A methionine, set on a helix among arginine and lysine side chains, marked the site where a 93-residue minibinder met its target, methylmalonyl-CoA epimerase from Candidatus Cloacimonadota. All structures and binding outcomes described here were computed, not measured.

Target sequence: MIKGIDHIAIAVQSIEKTAKLFDIYFGLTLDHIERIEKQGIRLATIKIGEMNIELIEPLTRESSVARFLMKRGEGIHHIAFRVKKIEKVLTELKSKGVKIVDREPRKGMKGKKIAFLSPGNVAGMLIELCE

Starting binder sequence: GYLYYLSYDPETDEVIISVFEDDGDDDDLFSSKGVKPLKDYTLKSAADLKAAIKKLGDDAKKQLKFQYKNILKANEDDAVKEKFRKISDFLIQ

That methionine, M70, shared its helix with target residues R67, F68, K71 and R72. The binder laid two strands across M70 and brought an aspartate-rich helix up to the nearby positive charges. Each design was made from, and compared with, the baseline, meaning the best sequence up to that point.

The first design combined L3->F and F20->W on those strands. L3 had rested against target M70 and K71, and F20 against target R61 and M70. Relative to the baseline, the pair made the predicted interaction weaker and was not kept. The complex could not be modelled with confidence, so no new contacts could be assigned. Two larger side chains may have crowded M70, but their effects were not separable.

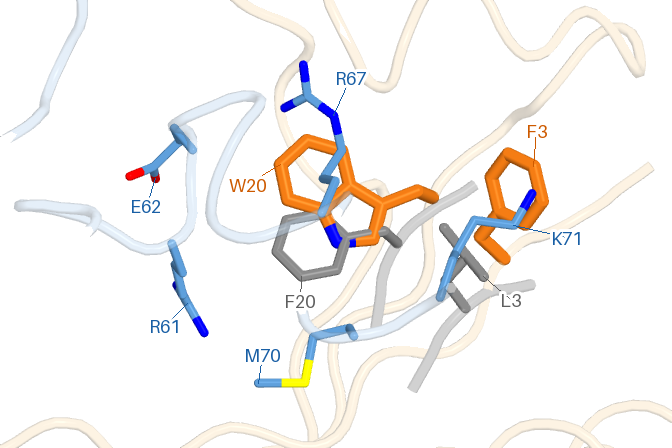
L3->F and F20->W near target R61, M70 and K71, with old side chains in gray, new ones in orange and target residues in blue. In every panel, a dashed line is a polar contact in that particular model; some don't hold up in repeat predictions, and the text doesn't count them.

The mutation N75->Q lengthened a binder loop residue that touched target K17 and L21. This variant was predicted to bind much like the baseline, which was retained. Q75 found no lasting partner, and contacts elsewhere were both gained and lost, so the asparagine may have contributed little.

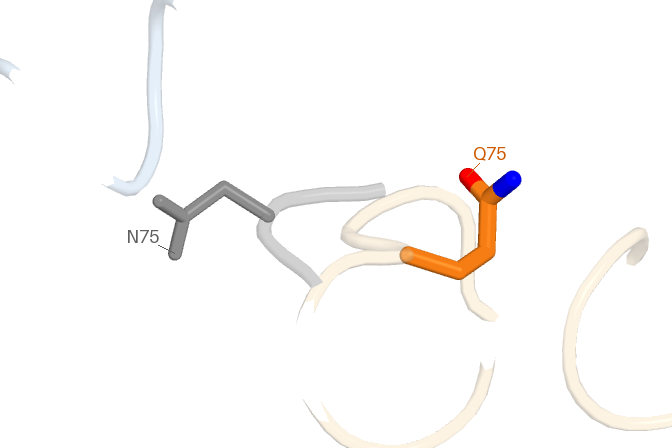
N75->Q, with the old binder overlaid on the new pose and no target residue near enough to draw.

On the first strand, L3->D put an acid where leucine had met target M70 and K71. It probably made no difference to predicted binding, and leucine stayed. D3 still touched M70 and formed a salt bridge with K71, while binder D26 lost its own bridge to that lysine. One charge pair seemed simply to replace another.

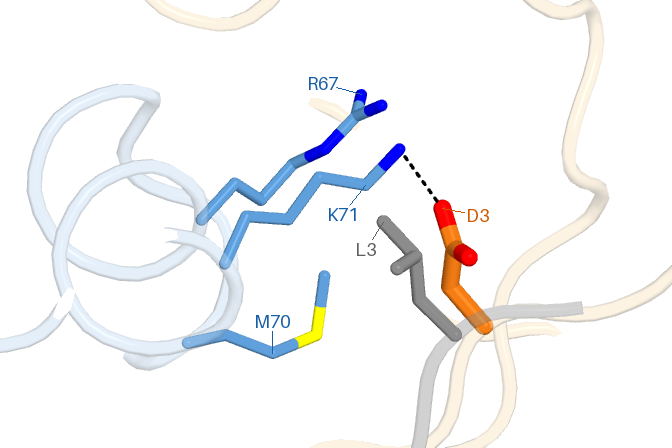
L3->D beside target R67, M70 and K71.

In the binder's first helix, F30->V shrank a side chain that lay against target F68, H77, P119 and L126. Predicted binding went up sharply, and this design became the baseline. V30 settled against target V101, F116 and L126, with a backbone hydrogen bond to R106. Its neighbours adjusted too: binder D28 gained a salt bridge with target R67, and binder L29 exchanged target K71 for F68. The smaller side chain apparently let the whole helix seat better.

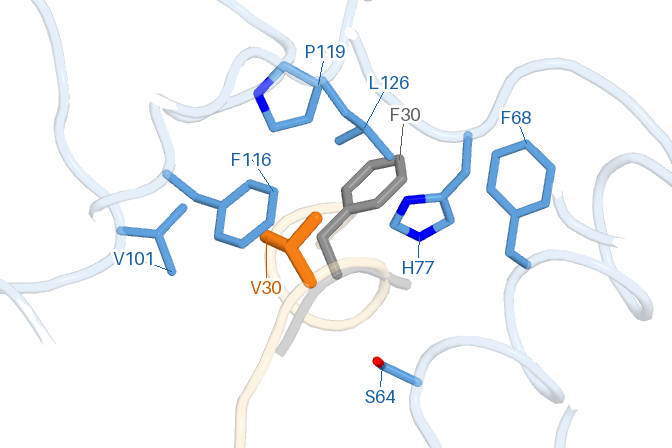
F30->V among target F68, H77, V101, F116, P119 and L126.

The next design paired D28->A with F66->W. D28 had formed salt bridges with target R67 and K71, and F66, in the binder's third helix, had leaned on K71. Together the mutations made the modelled interaction neither stronger nor weaker, and neither was adopted. A28 touched R67 without the bridges, while W66 spread over target M70, K71 and R72, and binder D22 picked up a bridge to R67. Gains and losses may have cancelled.

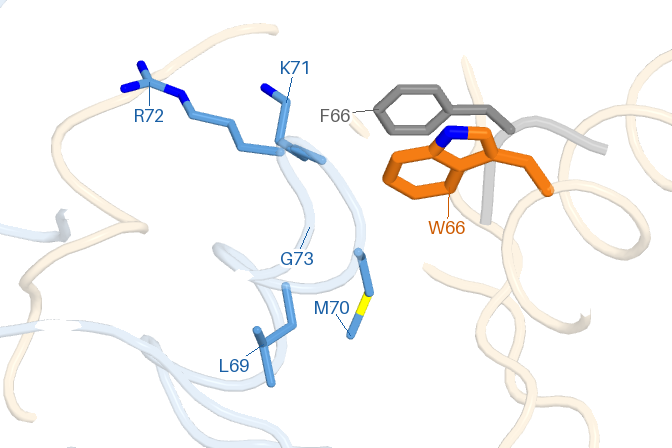
F66->W beside target M70, K71 and R72.

D27->N and L29->R altered the first helix together. D27 had touched target V101 and hydrogen-bonded to S118, while L29 had lain against target R67, F68 and L126, with a backbone hydrogen bond to H77. The variant was predicted to be a far weaker binder and was discarded. N27 preserved the aspartate's contacts, but R29, though still against F68, brought a positive charge close to target R72, and binder D26 lost its bridge to target K71. Repulsion was a plausible cause, although removing the charge at position 27 could also have mattered.

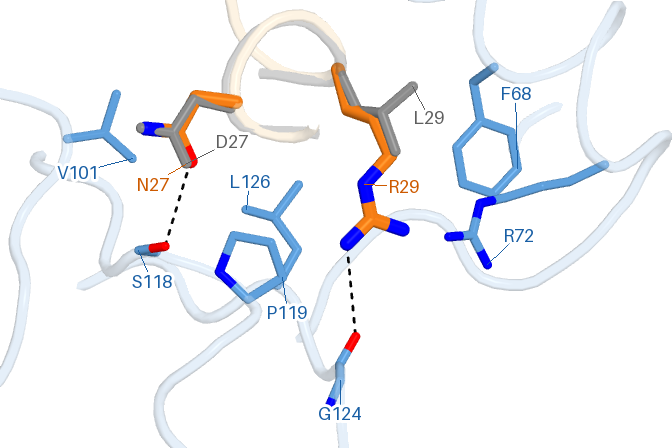
L29->R and D27->N near target F68, R72, V101, S118 and G124.

G34->L added a side chain to a binder loop where glycine only grazed target E62. The models indicated that it probably improved binding, and it joined V30 in the baseline. L34 fitted against target Q39, E62 and S63, and binder S32 also reached Q39. Leucine likely helped by covering unused surface, since even polar residues offer carbon atoms to pack against.

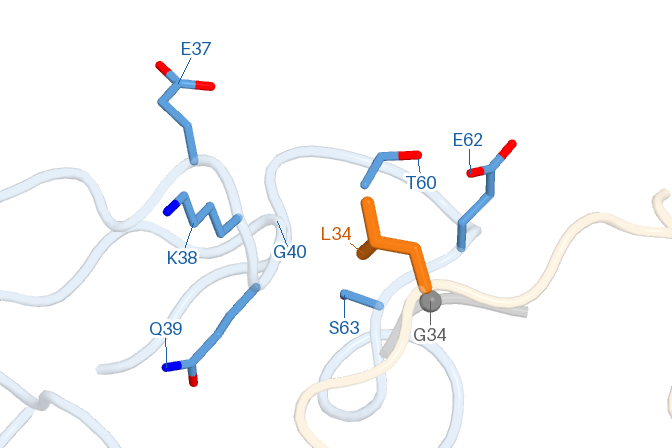
G34->L beside target Q39, E62 and S63.

F20->Y added a hydroxyl to the binder ring that lay on target R61 and M70. Computed binding stayed put, as did the baseline. Y20 remained on M70 and hydrogen-bonded to the backbone of R61, while the bridge from binder D22 to target K71 disappeared. The new bond may have done no more than offset what was lost.

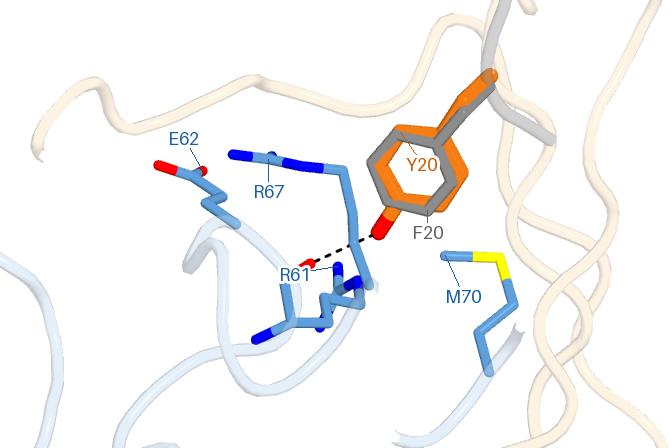
F20->Y near target R61, E62, R67 and M70.

S7->E introduced an acid at a first-strand position that had no consistent contact with the target. Relative to the baseline, it left the predicted interaction about as strong, and it was not taken up. E7 only brushed target R61, and a few contacts elsewhere lapsed. Merely placing an opposite charge nearby, without a salt bridge, appeared insufficient.

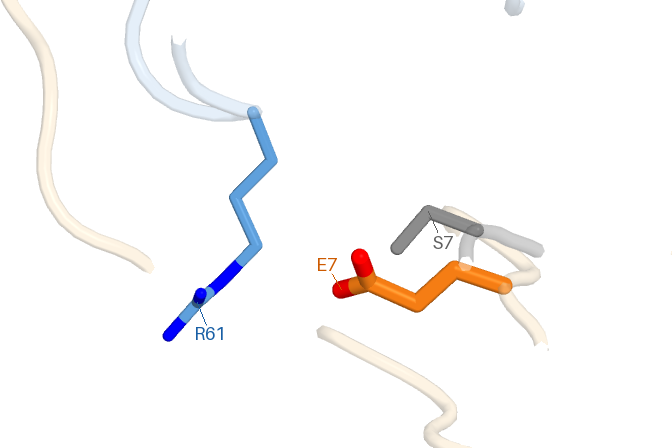
S7->E near target R61.

Another design combined L29->N with S31->L. The side chain of L29 had rested on target R67 and F68, and S31, in the adjoining loop, had made a backbone hydrogen bond to target S64. This variant was expected to bind far more weakly than the baseline and was dropped. N29 kept F68 and the backbone bond to target H77 but lost R67, while L31 traded S64 for target H77 and F116. Salt bridges from binder D22 to target K71 and from binder D26 to target R72 also broke, suggesting that one or both mutations unsettled the acidic segment.

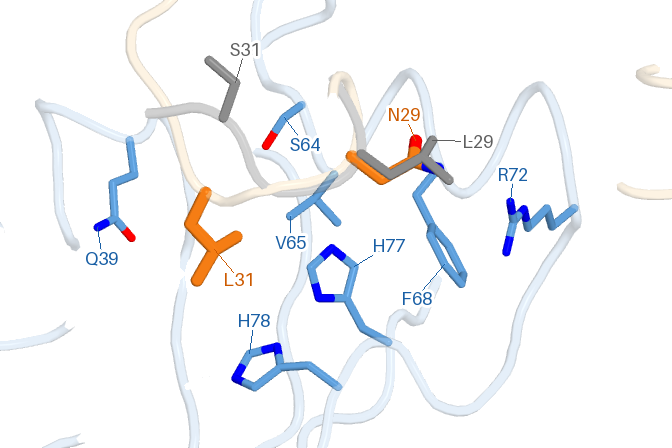
L29->N and S31->L among target S64, F68, R72 and H77.

L3->F was then paired with F66->E. L3 had contacted target M70 and K71, and F66 had covered target K71 and R72. By prediction, the pair probably impaired binding, so the baseline stood. F3 reached the same partners as leucine, whereas E66 made no stable contact despite the positive charges nearby. Either added bulk at position 3 or lost packing at position 66 could have been responsible.

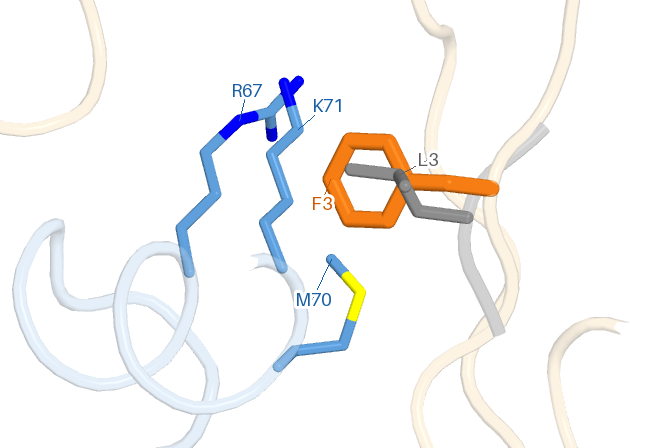
L3->F beside target R67, M70 and K71.

S32->K replaced a binder loop serine that touched target Q39 and R106. Modelled binding held steady, and serine was retained. K32 lost Q39 and lay along R106, close to its like charge. A flexible lysine in a loop may have had enough access to water to soften the repulsion.

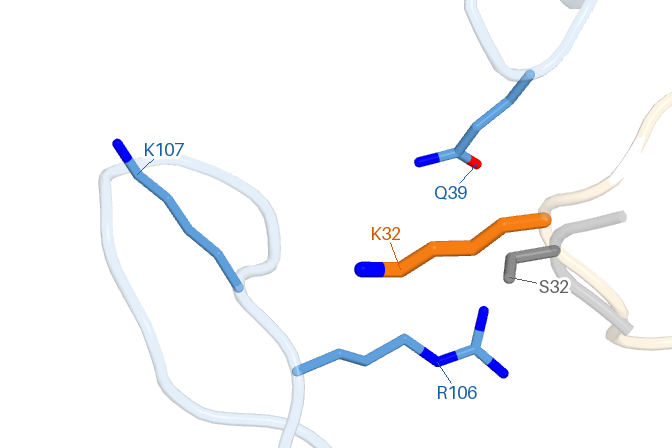
S32->K near target Q39, R106 and K107.

L29->H changed only the first-helix leucine that sat against target R67 and F68. Relative to the baseline, it made the predicted interaction far weaker and was rejected. H29 made backbone hydrogen bonds to target S64 and H77 and touched F68 and K71, but it left R67, and binder D28 lost its bridge to K71. This single mutation isolated the importance of position 29. Together with the arginine and asparagine designs, it suggested a need for a nonpolar side chain of leucine's shape.

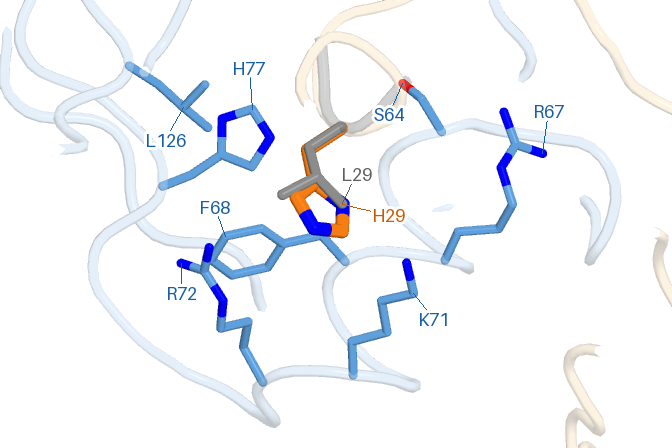
L29->H among target S64, R67, F68, K71 and H77.

F66->D exchanged the third-helix ring lying over target K71 and R72 for a short acid. It probably made no difference to computed binding and was not carried forward. D66 had no persistent partner, so the ring's contacts appeared dispensable. That cast suspicion on L3->F in the earlier pairing with F66->E, although aspartate is not glutamate and L3->F was never examined alone.

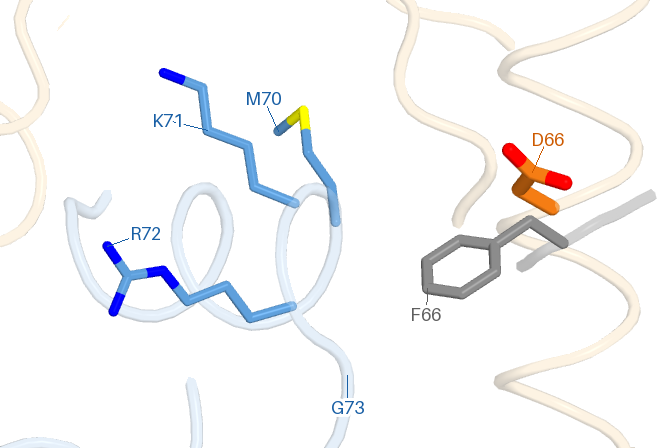
F66->D near target M70, K71, R72 and G73.

E76->R reversed the charge of a binder loop residue that only skimmed target Q13, S14 and K17. The variant was predicted to be no different in binding, leaving the baseline unchanged. R76 hydrogen-bonded to Q13, but such a bond at the edge of an interface may be worth little more than the bonds to water it replaces.

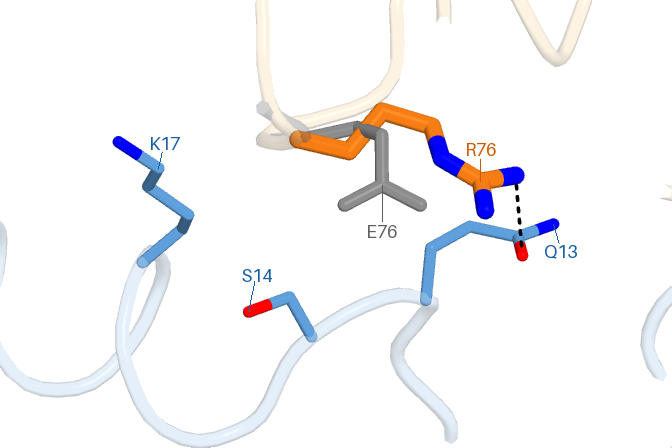
E76->R beside target Q13, S14 and K17.

On the second strand, F20->Q substituted a polar amide for the ring against target R61 and M70. Predicted binding went down, and phenylalanine stayed. Q20 hydrogen-bonded to target R67 but gave up both original partners. Because tyrosine had been tolerated, the likely requirement was a ring of about that size resting on M70.

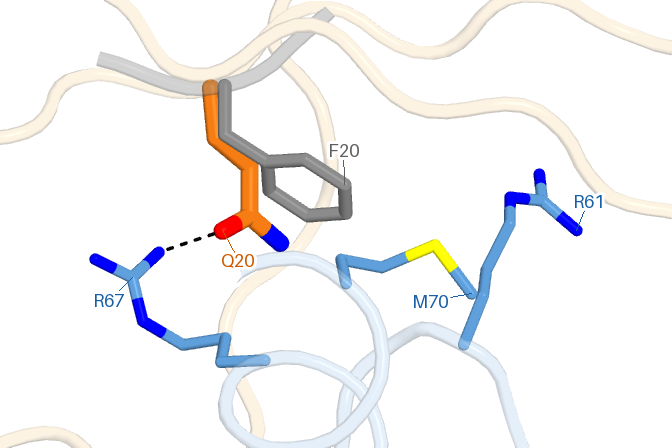
F20->Q near target R61, R67 and M70.

Y5->L and L34->Y came together. Y5, on the first strand, had spanned target R61, A66 and M70, and L34 had met target Q39, E62 and S63. The pair made the modelled interaction weaker than the baseline's and was set aside. L5 lost A66, while Y34 left Q39 and S63 and hydrogen-bonded to the target backbone at E37 and G40. Those bonds may not have repaid the lost packing, but neither mutation could be singled out, and the A66 contact had also lapsed without penalty in the N75->Q and S7->E designs.

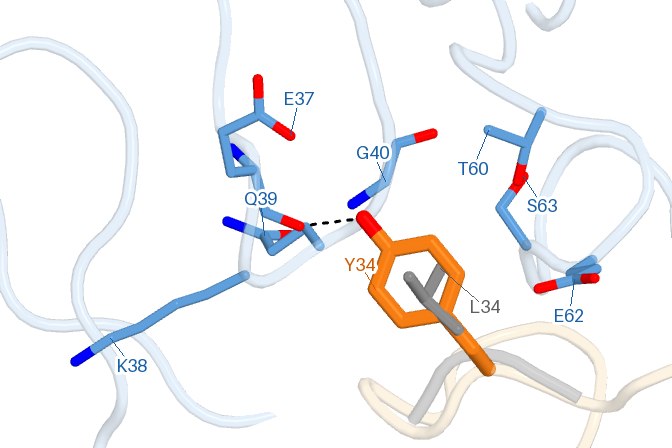
L34->Y among target E37, Q39, G40, E62 and S63.

N75->P and E76->I changed adjacent binder loop residues. N75 had lain against target K17 and L21, and E76 had made only glancing contact with target Q13, S14 and K17. This variant was predicted to be a stronger binder and became the baseline. P75 added target T18 to the asparagine's partners, and I76 rested on Q13. Proline may have stiffened the loop while isoleucine supplied nonpolar surface, though the credit belonged to the pair.

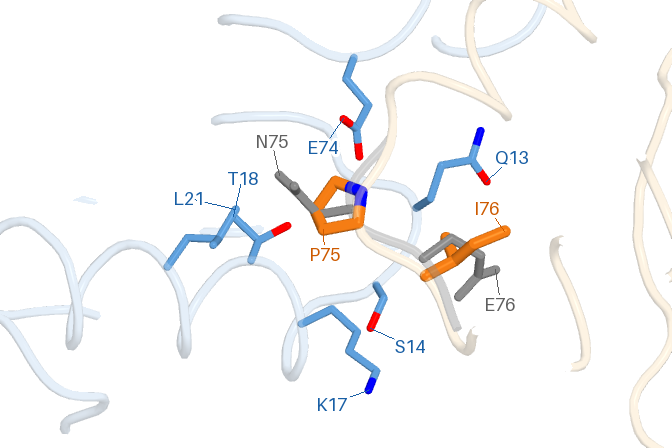
N75->P and E76->I near target Q13, K17, T18 and L21.

The best design overall carried F30->V, G34->L, N75->P and E76->I. Its interface was modelled with confidence, and it was predicted to bind far better than the starting sequence.

Final binder sequence: GYLYYLSYDPETDEVIISVFEDDGDDDDLVSSKLVKPLKDYTLKSAADLKAAIKKLGDDAKKQLKFQYKNILKAPIDDAVKEKFRKISDFLIQ

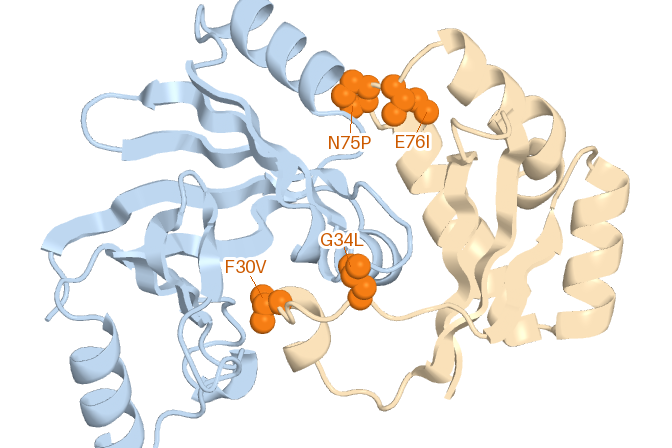
The whole final complex, with the target in pale blue, the binder in pale orange and side chains that differ from the start as orange spheres.

For this target, the predictions favored well-fitted nonpolar side chains, above all in the binder's first helix: leucine at position 29 against target R67 and F68, and a compact valine at position 30 against target V101, F116 and L126. They also favored phenylalanine or tyrosine at binder position 20 over target M70, leucine at position 34 beside target Q39, E62 and S63, and proline with isoleucine at positions 75 and 76. Around these, binder D22, D26, D28 and D40 paired with the target's positive charges, although none was shown individually to be essential.

The changes to avoid, by the same predictions, were a polar or charged residue at binder position 29, a return to bulky phenylalanine at 30 and loss of the ring at 20. Phenylalanine at position 3 remained suspect, having appeared only in weaker double mutants. New charges at binder positions 3, 7, 32, 66 and 76 brought no predicted benefit, and every predicted gain came with new nonpolar side chains.